Designing a minibinder against a Calditrichota DUF4202 family protein

The binder covers a largely helical surface on a DUF4202 family protein from a Calditrichota bacterium, where aromatic and aliphatic side chains lie among many charged ones.

Target sequence: MSPQTLESLERRLLEIISHSPVPEDYPHARNVREWVRKLRPQASAAVQVAALAHDIERALPERKVRREDYPDFDAFKRAHARNSARVTGEILDEFDLTDAFKKRVSYLIEHHEFGGREDEELLALKDADALSFFDVNLPYYAKRHTPEEILFRMRWGIQRLSPRGRAFLPRFQFRDERLDRLFRECVRAA

Starting binder, 65 residues: DDDDDDDTDDDKYFREQPRMFLKMVKETDGDEEKIRKLDLSAFGSESAAEKFLIDFAKQLKLVKQ

Structure prediction before any mutation:
Amino acid sequence: MSPQTLESLERRLLEIISHSPVPEDYPHARNVREWVRKLRPQASAAVQVAALAHDIERALPERKVRREDYPDFDAFKRAHARNSARVTGEILDEFDLTDAFKKRVSYLIEHHEFGGREDEELLALKDADALSFFDVNLPYYAKRHTPEEILFRMRWGIQRLSPRGRAFLPRFQFRDERLDRLFRECVRAA
Amino acid sequence: DDDDDDDTDDDKYFREQPRMFLKMVKETDGDEEKIRKLDLSAFGSESAAEKFLIDFAKQLKLVKQ
């Protein structure tokens, strides 16, 4: 794939994501790709595209899956991942890309929530997504939730991280002193 | 409680789950022995859910002032 094709594809994906009604979705998408690059300096184009696009369905409110249509969170998250992979696949079809590349991107997106550890790129994507919650999403989430809900979400995010991913947690700092203190307690106990 | 109607699906989920776990902490008074007696068969791993709940209960006590 040419550098020009990759750049055009990424621009197309980010343009779509920029219309998400959730303000943190755009910076989150960019941040996950940056974490993938940090965790794997030789990260493939496929995993970098997957990082940008993994939540893309959220930018399409009429097409996104809805929590109420599923019996539990895991079923919802699996459906979300599959739908984001499907939407991304449609966008990939706009470009002259190999079937192998398109299949790899779709696989990474579909499995980024619950996929196994044997795929090093998938593991990096999962860690990048979990780290980006702390790097980008947590301040937004904290404005809408109680301290107990925030604590739960922090712990949920930490448990998803590999040991390598967890090593990055001490680097985060938050302007809100109360949030920063809660985060420090949560990381200390981990 | 009902102010959640404008939330995203993720916000609704990450309010539902903590509320469920908080209810279990309250019902057991955060007591590890009572938590170990809960029926957690609805979770994919009962031992993982039990450990998460015990650790969550401990952290709630530490952050309480």
């Amino acid at each position: 794939m040419s550098p020009q094709t990759l750049e055009s594809l990424e621009r197309r994906l980010l343009e779509i994501i920029s219309h998400s009604p959730v303000p943190e979705d755009y910076p989150h998408a960019r941040n996950v790709r940056e974490w993938v690059r940090k965790l794997r300096p030789q990260a493939s184009a496929a995993v970098q595209v997957a990082a940008l696009a993994h939540d893309i369905e959220r930018a399409l409110p009429e097409r996104k899956v809805r929590r109420e249509d599923y019996p539990d969170f895991d079923a919802f998250k699996r459906a979300h991942a599959r739908n984001s992979a499907r939407v991304t696949g449609e966008i990939l079809d706009e470009f002259d890309l190999t079937d192998a590349f398109k299949k790899r991107v779709s696989y990474l997106i579909e499995h980024h929530e619950f996929g196994g550890r044997e795929d090093e790129e998938l593991l990096a994507l999962k860690d990048a997504d979990a780290l980006s919650f702390f790097d980008v999403n947590l301040p937004y989430y904290a404005k809408r939730h109680t301290p107990e809900e925030i604590l739960f979400r922090m712990r949920w995010g930490i448990q998803r991280l590999s040991p390598r991913g967890r090593a990055f947690l001490p680097r985060f700092q938050f302007r809100d002193e109360r949030l920063d203190r809660l985060f420090r307690e949560c990381v200390r106990a981990a | 409680d009902d102010d959640d109607d404008d939330d995203t699906d993720d916000d609704k989920y990450f309010r539902e789950q903590p509320r469920m776990f908080l209810k279990m902490v309250k019902e057991t008074d955060g007591d590890e022995e009572k938590i170990r007696k809960l029926d957690l068969s609805a979770f994919g791993s009962e031992s993982a859910a039990e450990k998460f709940l015990i650790d969550f209960a401990k952290q709630l006590k530490l952050v309480k002032q």

The binder's first helix runs from the target's Arg67 and Phe73 across to Glu149 and Phe152, while its third helix lies along Leu151, Phe152 and Arg155. All structures and outcomes here are computed, with each verdict coming from a modelled interface and none from an experiment. Each design is compared with the parent, the best design so far. Mutated positions always belong to the binder.

Design 1. Proline goes in place of Ala42, a loop residue with no lasting target contact. Binding is predicted to strengthen greatly, and this becomes the parent. Pro42 makes no lasting contact either, but binder Glu46 now meets the target's Asp74 and Phe114, while binder Phe21 loses touch with target Phe152. Proline restricts the backbone, so it may help indirectly by settling the loop.

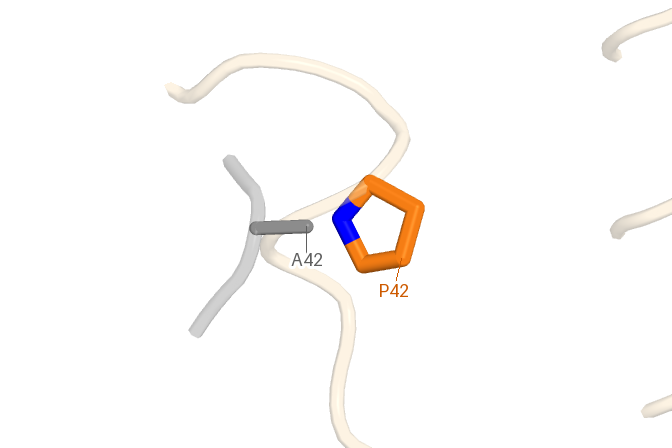
Proline in place of Ala42, with the old side chain gray and the new one orange; target residues, blue in the close-ups, are too distant to appear here. These views use one predicted model apiece and draw its polar contacts as dashes; the description keeps to bonds found in a majority of the models.

Design 2. Aspartate in place of Gly44 alters a loop position that only grazes the target's Asp74. The design ranks far lower and is dropped. The model cannot place it confidently, so its contacts are unknown. Repulsion between the aspartates is plausible, as is a loop that needs glycine's flexibility.

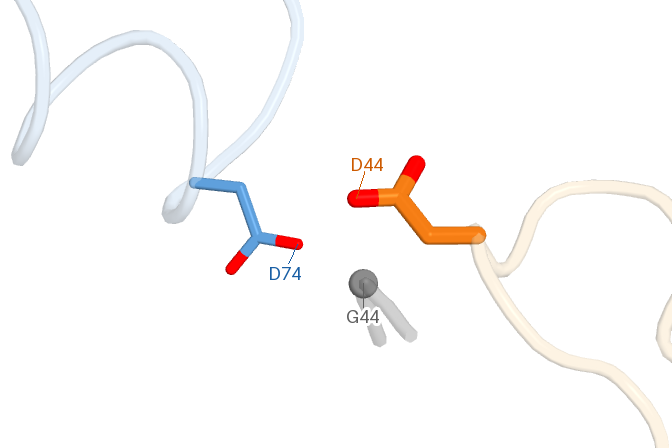
Aspartate in place of Gly44, overlaid on the parent's pose beside target Asp74.

Design 3. Leucine goes in place of Gln59, which rests against the target's Leu151 from the third helix and hydrogen-bonds to its Arg155. This is predicted to impair binding, so the parent stays. Leu59 touches Leu151 and Cys186 but cannot make the hydrogen bond. Binder Asp9 also loses its bond to the backbone of target Arg67, and binder Glu46 leaves target Asp74. In this parent, the losses may outweigh the added nonpolar contact.

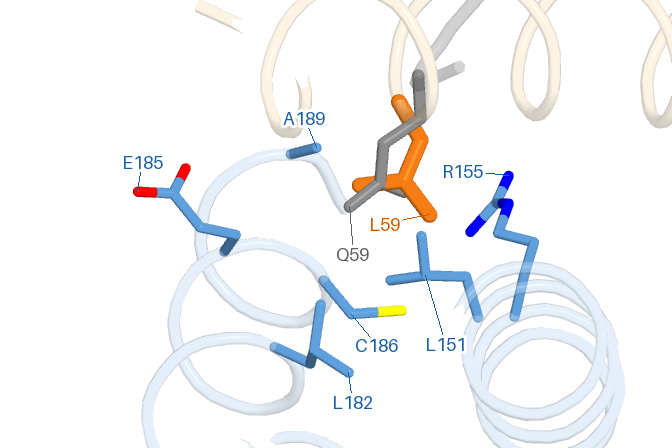
Leucine in place of Gln59, among target Leu151, Arg155, Cys186 and their neighbours.

Design 4. Valine in place of Gln17 changes a first-helix residue lying against the target's Phe152. The design is predicted to bind better and becomes the parent. Val17 keeps that contact, and a compact nonpolar group probably suits the ring better than a polar amide.

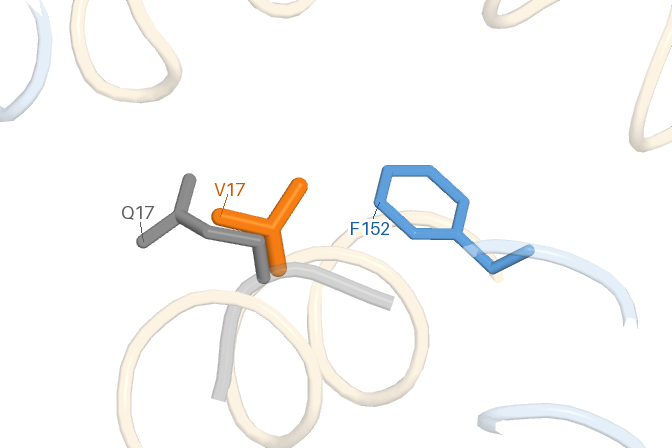
Valine in place of Gln17, beside target Phe152.

Design 5. Two mutations come together: alanine in place of Pro18, which touches the target's Glu149 and Phe152, and leucine in place of Gln59, which contacts its Leu151 and Arg155. The pair ranks higher, and both are carried forward. Ala18 keeps proline's partners, while Leu59 again trades the Arg155 hydrogen bond for contact with Cys186. Binder Asp10 reaches target Lys77, and binder Asp11 moves from target His145 toward Tyr141. Alanine may make the first helix more regular, but it is never tested alone, and Leu59 now sits in a different parent from design 3, so neither mutation can take the credit.

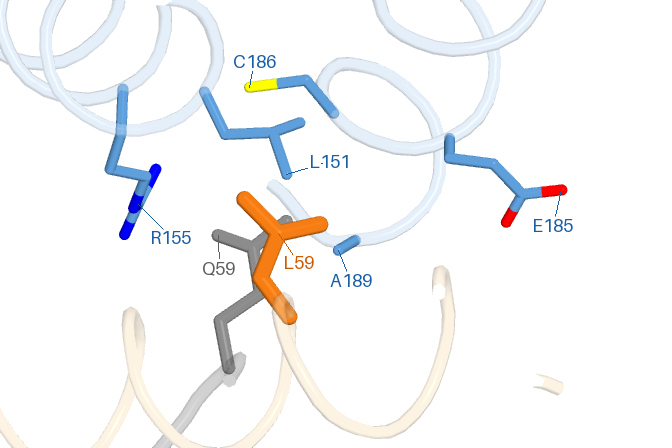
Leucine in place of Gln59, with target Leu151, Arg155 and Cys186 nearby.

Design 6. Lysine goes in place of Val17, against the target's Phe152. Predicted binding weakens, and valine is retained. Lys17 still reaches the ring, but binder Asp10 loses target Lys77. Since valine outranks both glutamine and lysine, this spot seems to prefer a small nonpolar side chain to a long polar one.

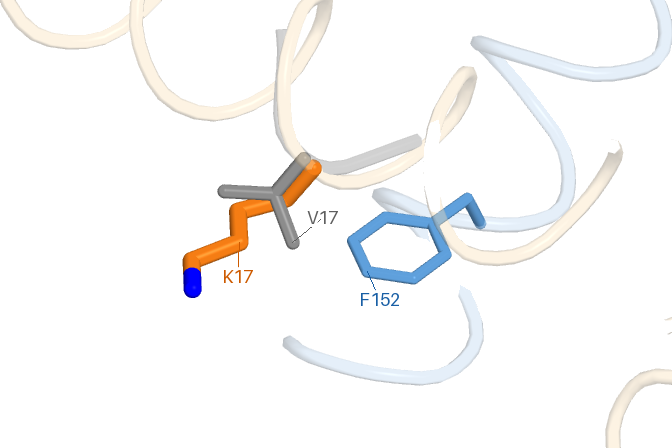
Lysine in place of Val17, next to target Phe152.

Design 7. Lysine in place of Leu62 changes a third-helix residue that only brushes the target's Ala189. The ranking is essentially unchanged, and the parent stands. Lys62 comes near target Arg188, a like charge, at no evident cost, perhaps because it can turn toward solvent at this edge.

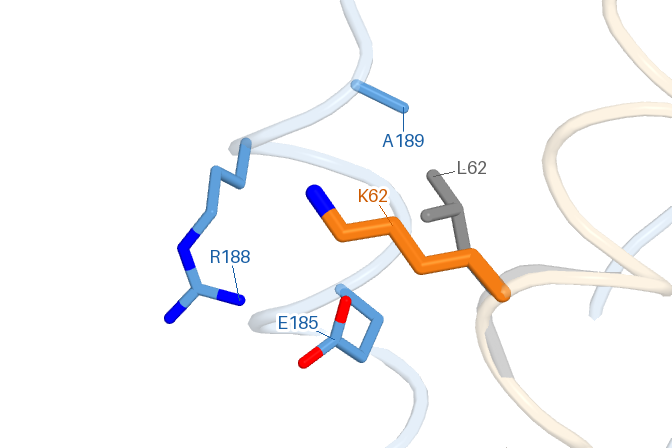
Lysine in place of Leu62, near target Glu185, Arg188 and Ala189.

Design 8. This design has leucine in place of Phe14, which nestles against the target's Phe73, Arg153 and Trp156, and aspartate in place of Met20, which has no persistent target contact. It is predicted to bind far worse, and neither mutation is kept. No reliable pose emerges. Leucine may underfill the aromatic site, or aspartate, a poor helix former, may destabilize the first helix; their effects cannot be separated.

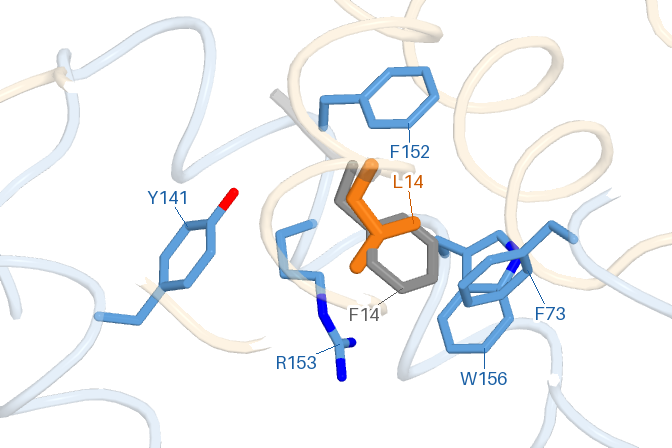
Leucine in place of Phe14, overlaid on the parent's pose among target Phe73, Arg153, Trp156 and their neighbours.

Design 9. Tyrosine goes in place of Arg15, which forms a salt bridge with the target's Glu149 and hydrogen-bonds to its His145 and the backbone of its Arg144. The mutation is predicted to impair binding severely and is discarded. Tyr15 still touches His145 and Glu149, but those polar bonds vanish. The pose shifts, and binder Asp9 and Asp10 lose target Arg67 and Phe73, respectively. Arginine's charge and hydrogen-bond donors probably help hold the helix in position.

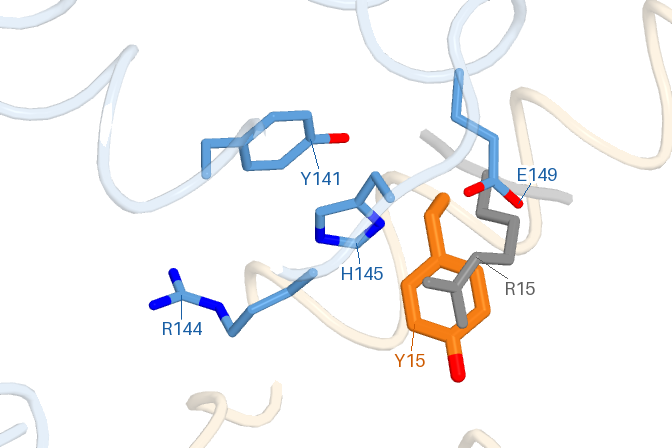
Tyrosine in place of Arg15, with target Tyr141, Arg144, His145 and Glu149.

Design 10. Leucine goes in place of Phe21, which in the current parent lies against the target's Phe152. The design ranks much lower, so phenylalanine stays. Leu21 keeps the contact, while binder Val63 slides from target Glu185 to Leu182. Lost ring-to-ring packing may contribute, though the contacts do not explain so large a drop.

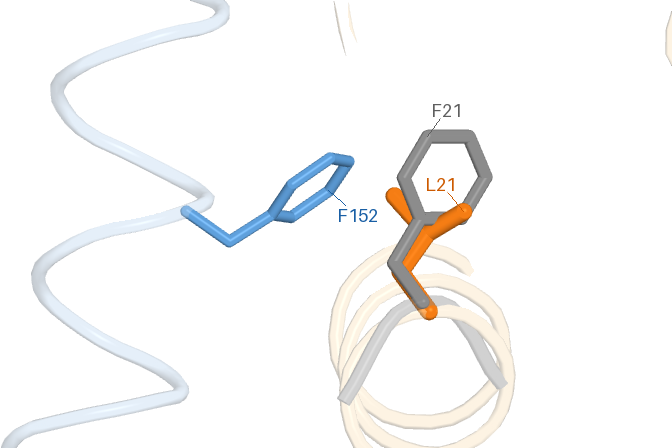
Leucine in place of Phe21, against target Phe152.

Design 11. Glycine in place of Ala18 removes a methyl group that touches the target's Glu149 and Phe152. Binding is predicted to weaken, and alanine remains. Gly18 hardly reaches Phe152, and binder Asp10 loses target Lys77. Glycine likely leaves a gap that alanine and proline both fill, and it may loosen the helix.

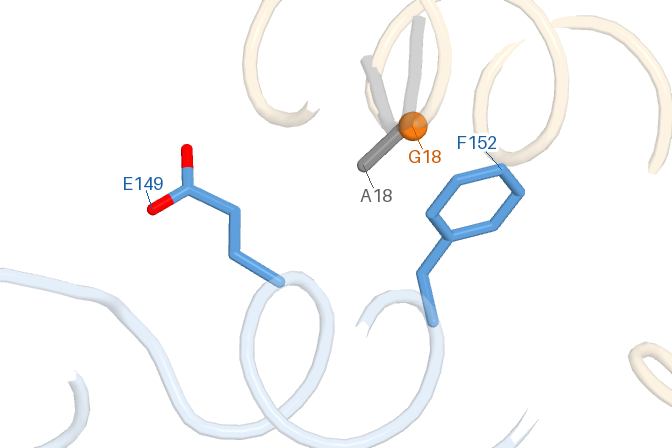
Glycine in place of Ala18, facing target Glu149 and Phe152.

Design 12. Asparagine goes in place of Phe52, which spans the target's Phe152, Arg155, Trp156 and Gln159 from the third helix. The design is predicted to bind worse and is set aside. Asn52 makes only a hydrogen bond to Arg155, and binder Asp55 loses its salt bridge to that arginine. A small amide seems a poor substitute for a broad ring here.

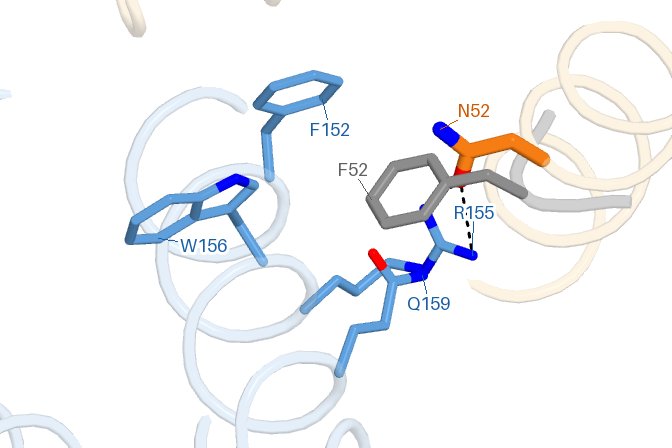
Asparagine in place of Phe52, with target Phe152, Arg155, Trp156 and Gln159.

Design 13. Glutamine in place of Phe21 revisits that contact with the target's Phe152. It ranks lower, and the parent is kept. Gln21 also touches the ring, with no other contact changes. Both replacements fall short of phenylalanine, suggesting that aromatic shape matters; hydrophobicity alone cannot explain the order, because leucine fares worse than glutamine.

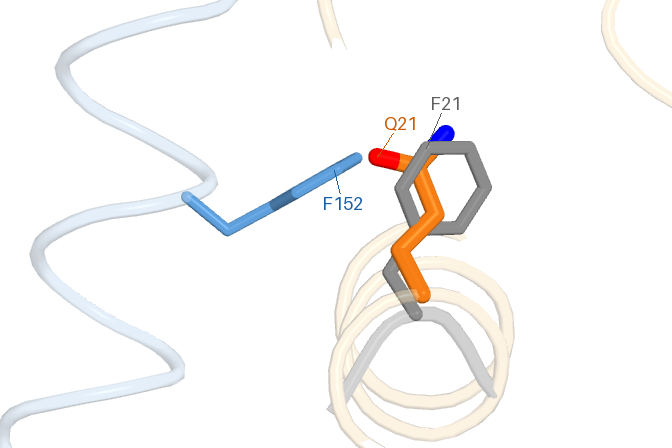
Glutamine in place of Phe21, beside target Phe152.

Design 14. Methionine goes in place of Asp7, a loop residue that skims the target's Arg144 and His145. Predicted binding is about the same, and the mutation is not adopted. Met7 only brushes His145, so neither side chain appears to contribute much.

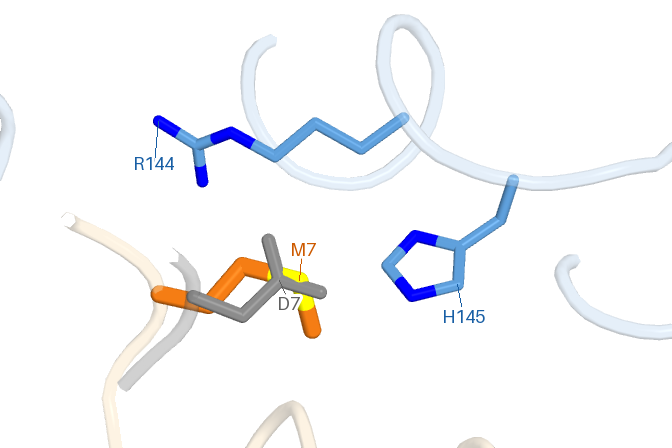
Methionine in place of Asp7, near target Arg144 and His145.

Design 15. Lysine goes in place of Glu16, which has no lasting target contact in this parent, and also in place of Leu62, which grazes the target's Ala189. The design ranks level with the parent, which stays. Lys16 finds no steady partner, and Lys62 just reaches target Glu185 and Arg188. Both positions are probably too peripheral for charge to matter much.

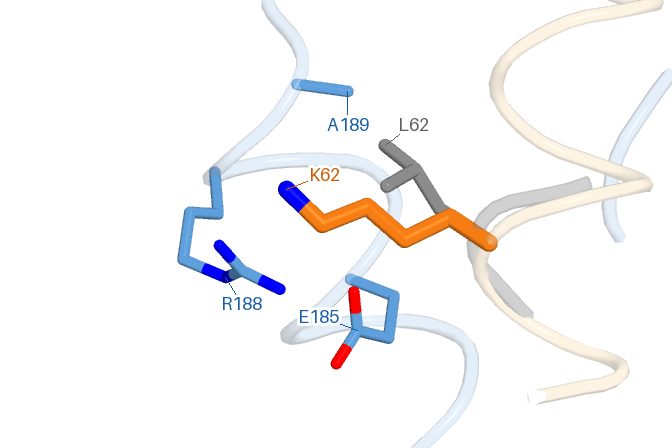
Lysine in place of Leu62, alongside target Glu185, Arg188 and Ala189.

Design 16. Glutamine in place of Arg19 changes a residue that forms a salt bridge with the target's Glu149. There is no clear change in predicted binding, and arginine is retained. Gln19 hydrogen-bonds to the same glutamate, which may suffice while binder Arg15 supplies a positive charge.

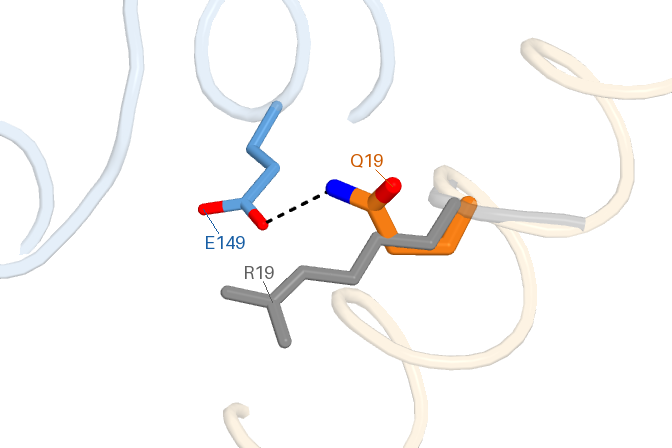
Glutamine in place of Arg19, next to target Glu149.

The best design overall is design 5, carrying Val17, Ala18, Pro42 and Leu59. It ranks far above the starting binder, and its interface is modelled with confidence.

Final sequence: DDDDDDDTDDDKYFREVARMFLKMVKETDGDEEKIRKLDLSPFGSESAAEKFLIDFAKLLKLVKQ

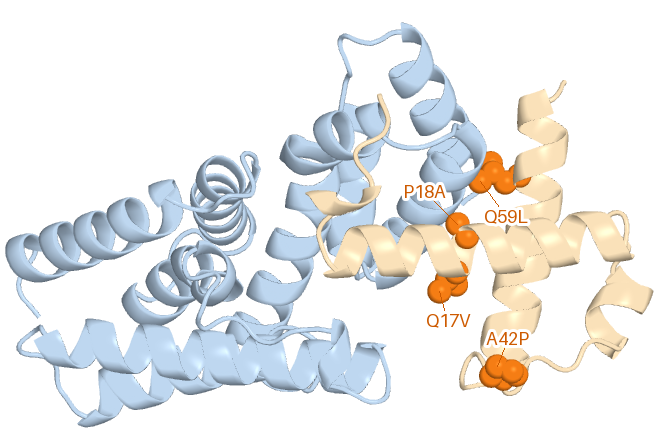
The final complex, with the target pale blue, the binder pale orange and the mutated side chains as orange spheres.

The predictions favor a binder that surrounds the target's Phe152 with a small nonpolar residue at 17, alanine over glycine at 18, and aromatic rings at 21 and 52. They favor arginine at 15, bonded to target Arg144, His145 and Glu149, whereas a neutral hydrogen-bond donor serves equally well at 19. Binder Phe14, against target Phe73 and Trp156, is prudent to keep, although it is changed only together with Met20. The final model also pairs binder Asp9, Asp10 and Asp55 with target Lys64, Lys77 and Arg155, respectively, contacts that no mutation tests directly.

In the loop, the predictions favor proline at 42 and glycine at 44. Leucine at 59 depends on context and is supported only alongside Val17 and Ala18, while positions 7, 16 and 62 tolerate the substitutions tried. The changes to avoid, by these predictions, are aspartate at 44, lysine at 17, glycine at 18, and loss of the arginine at 15 or the rings at 21 and 52.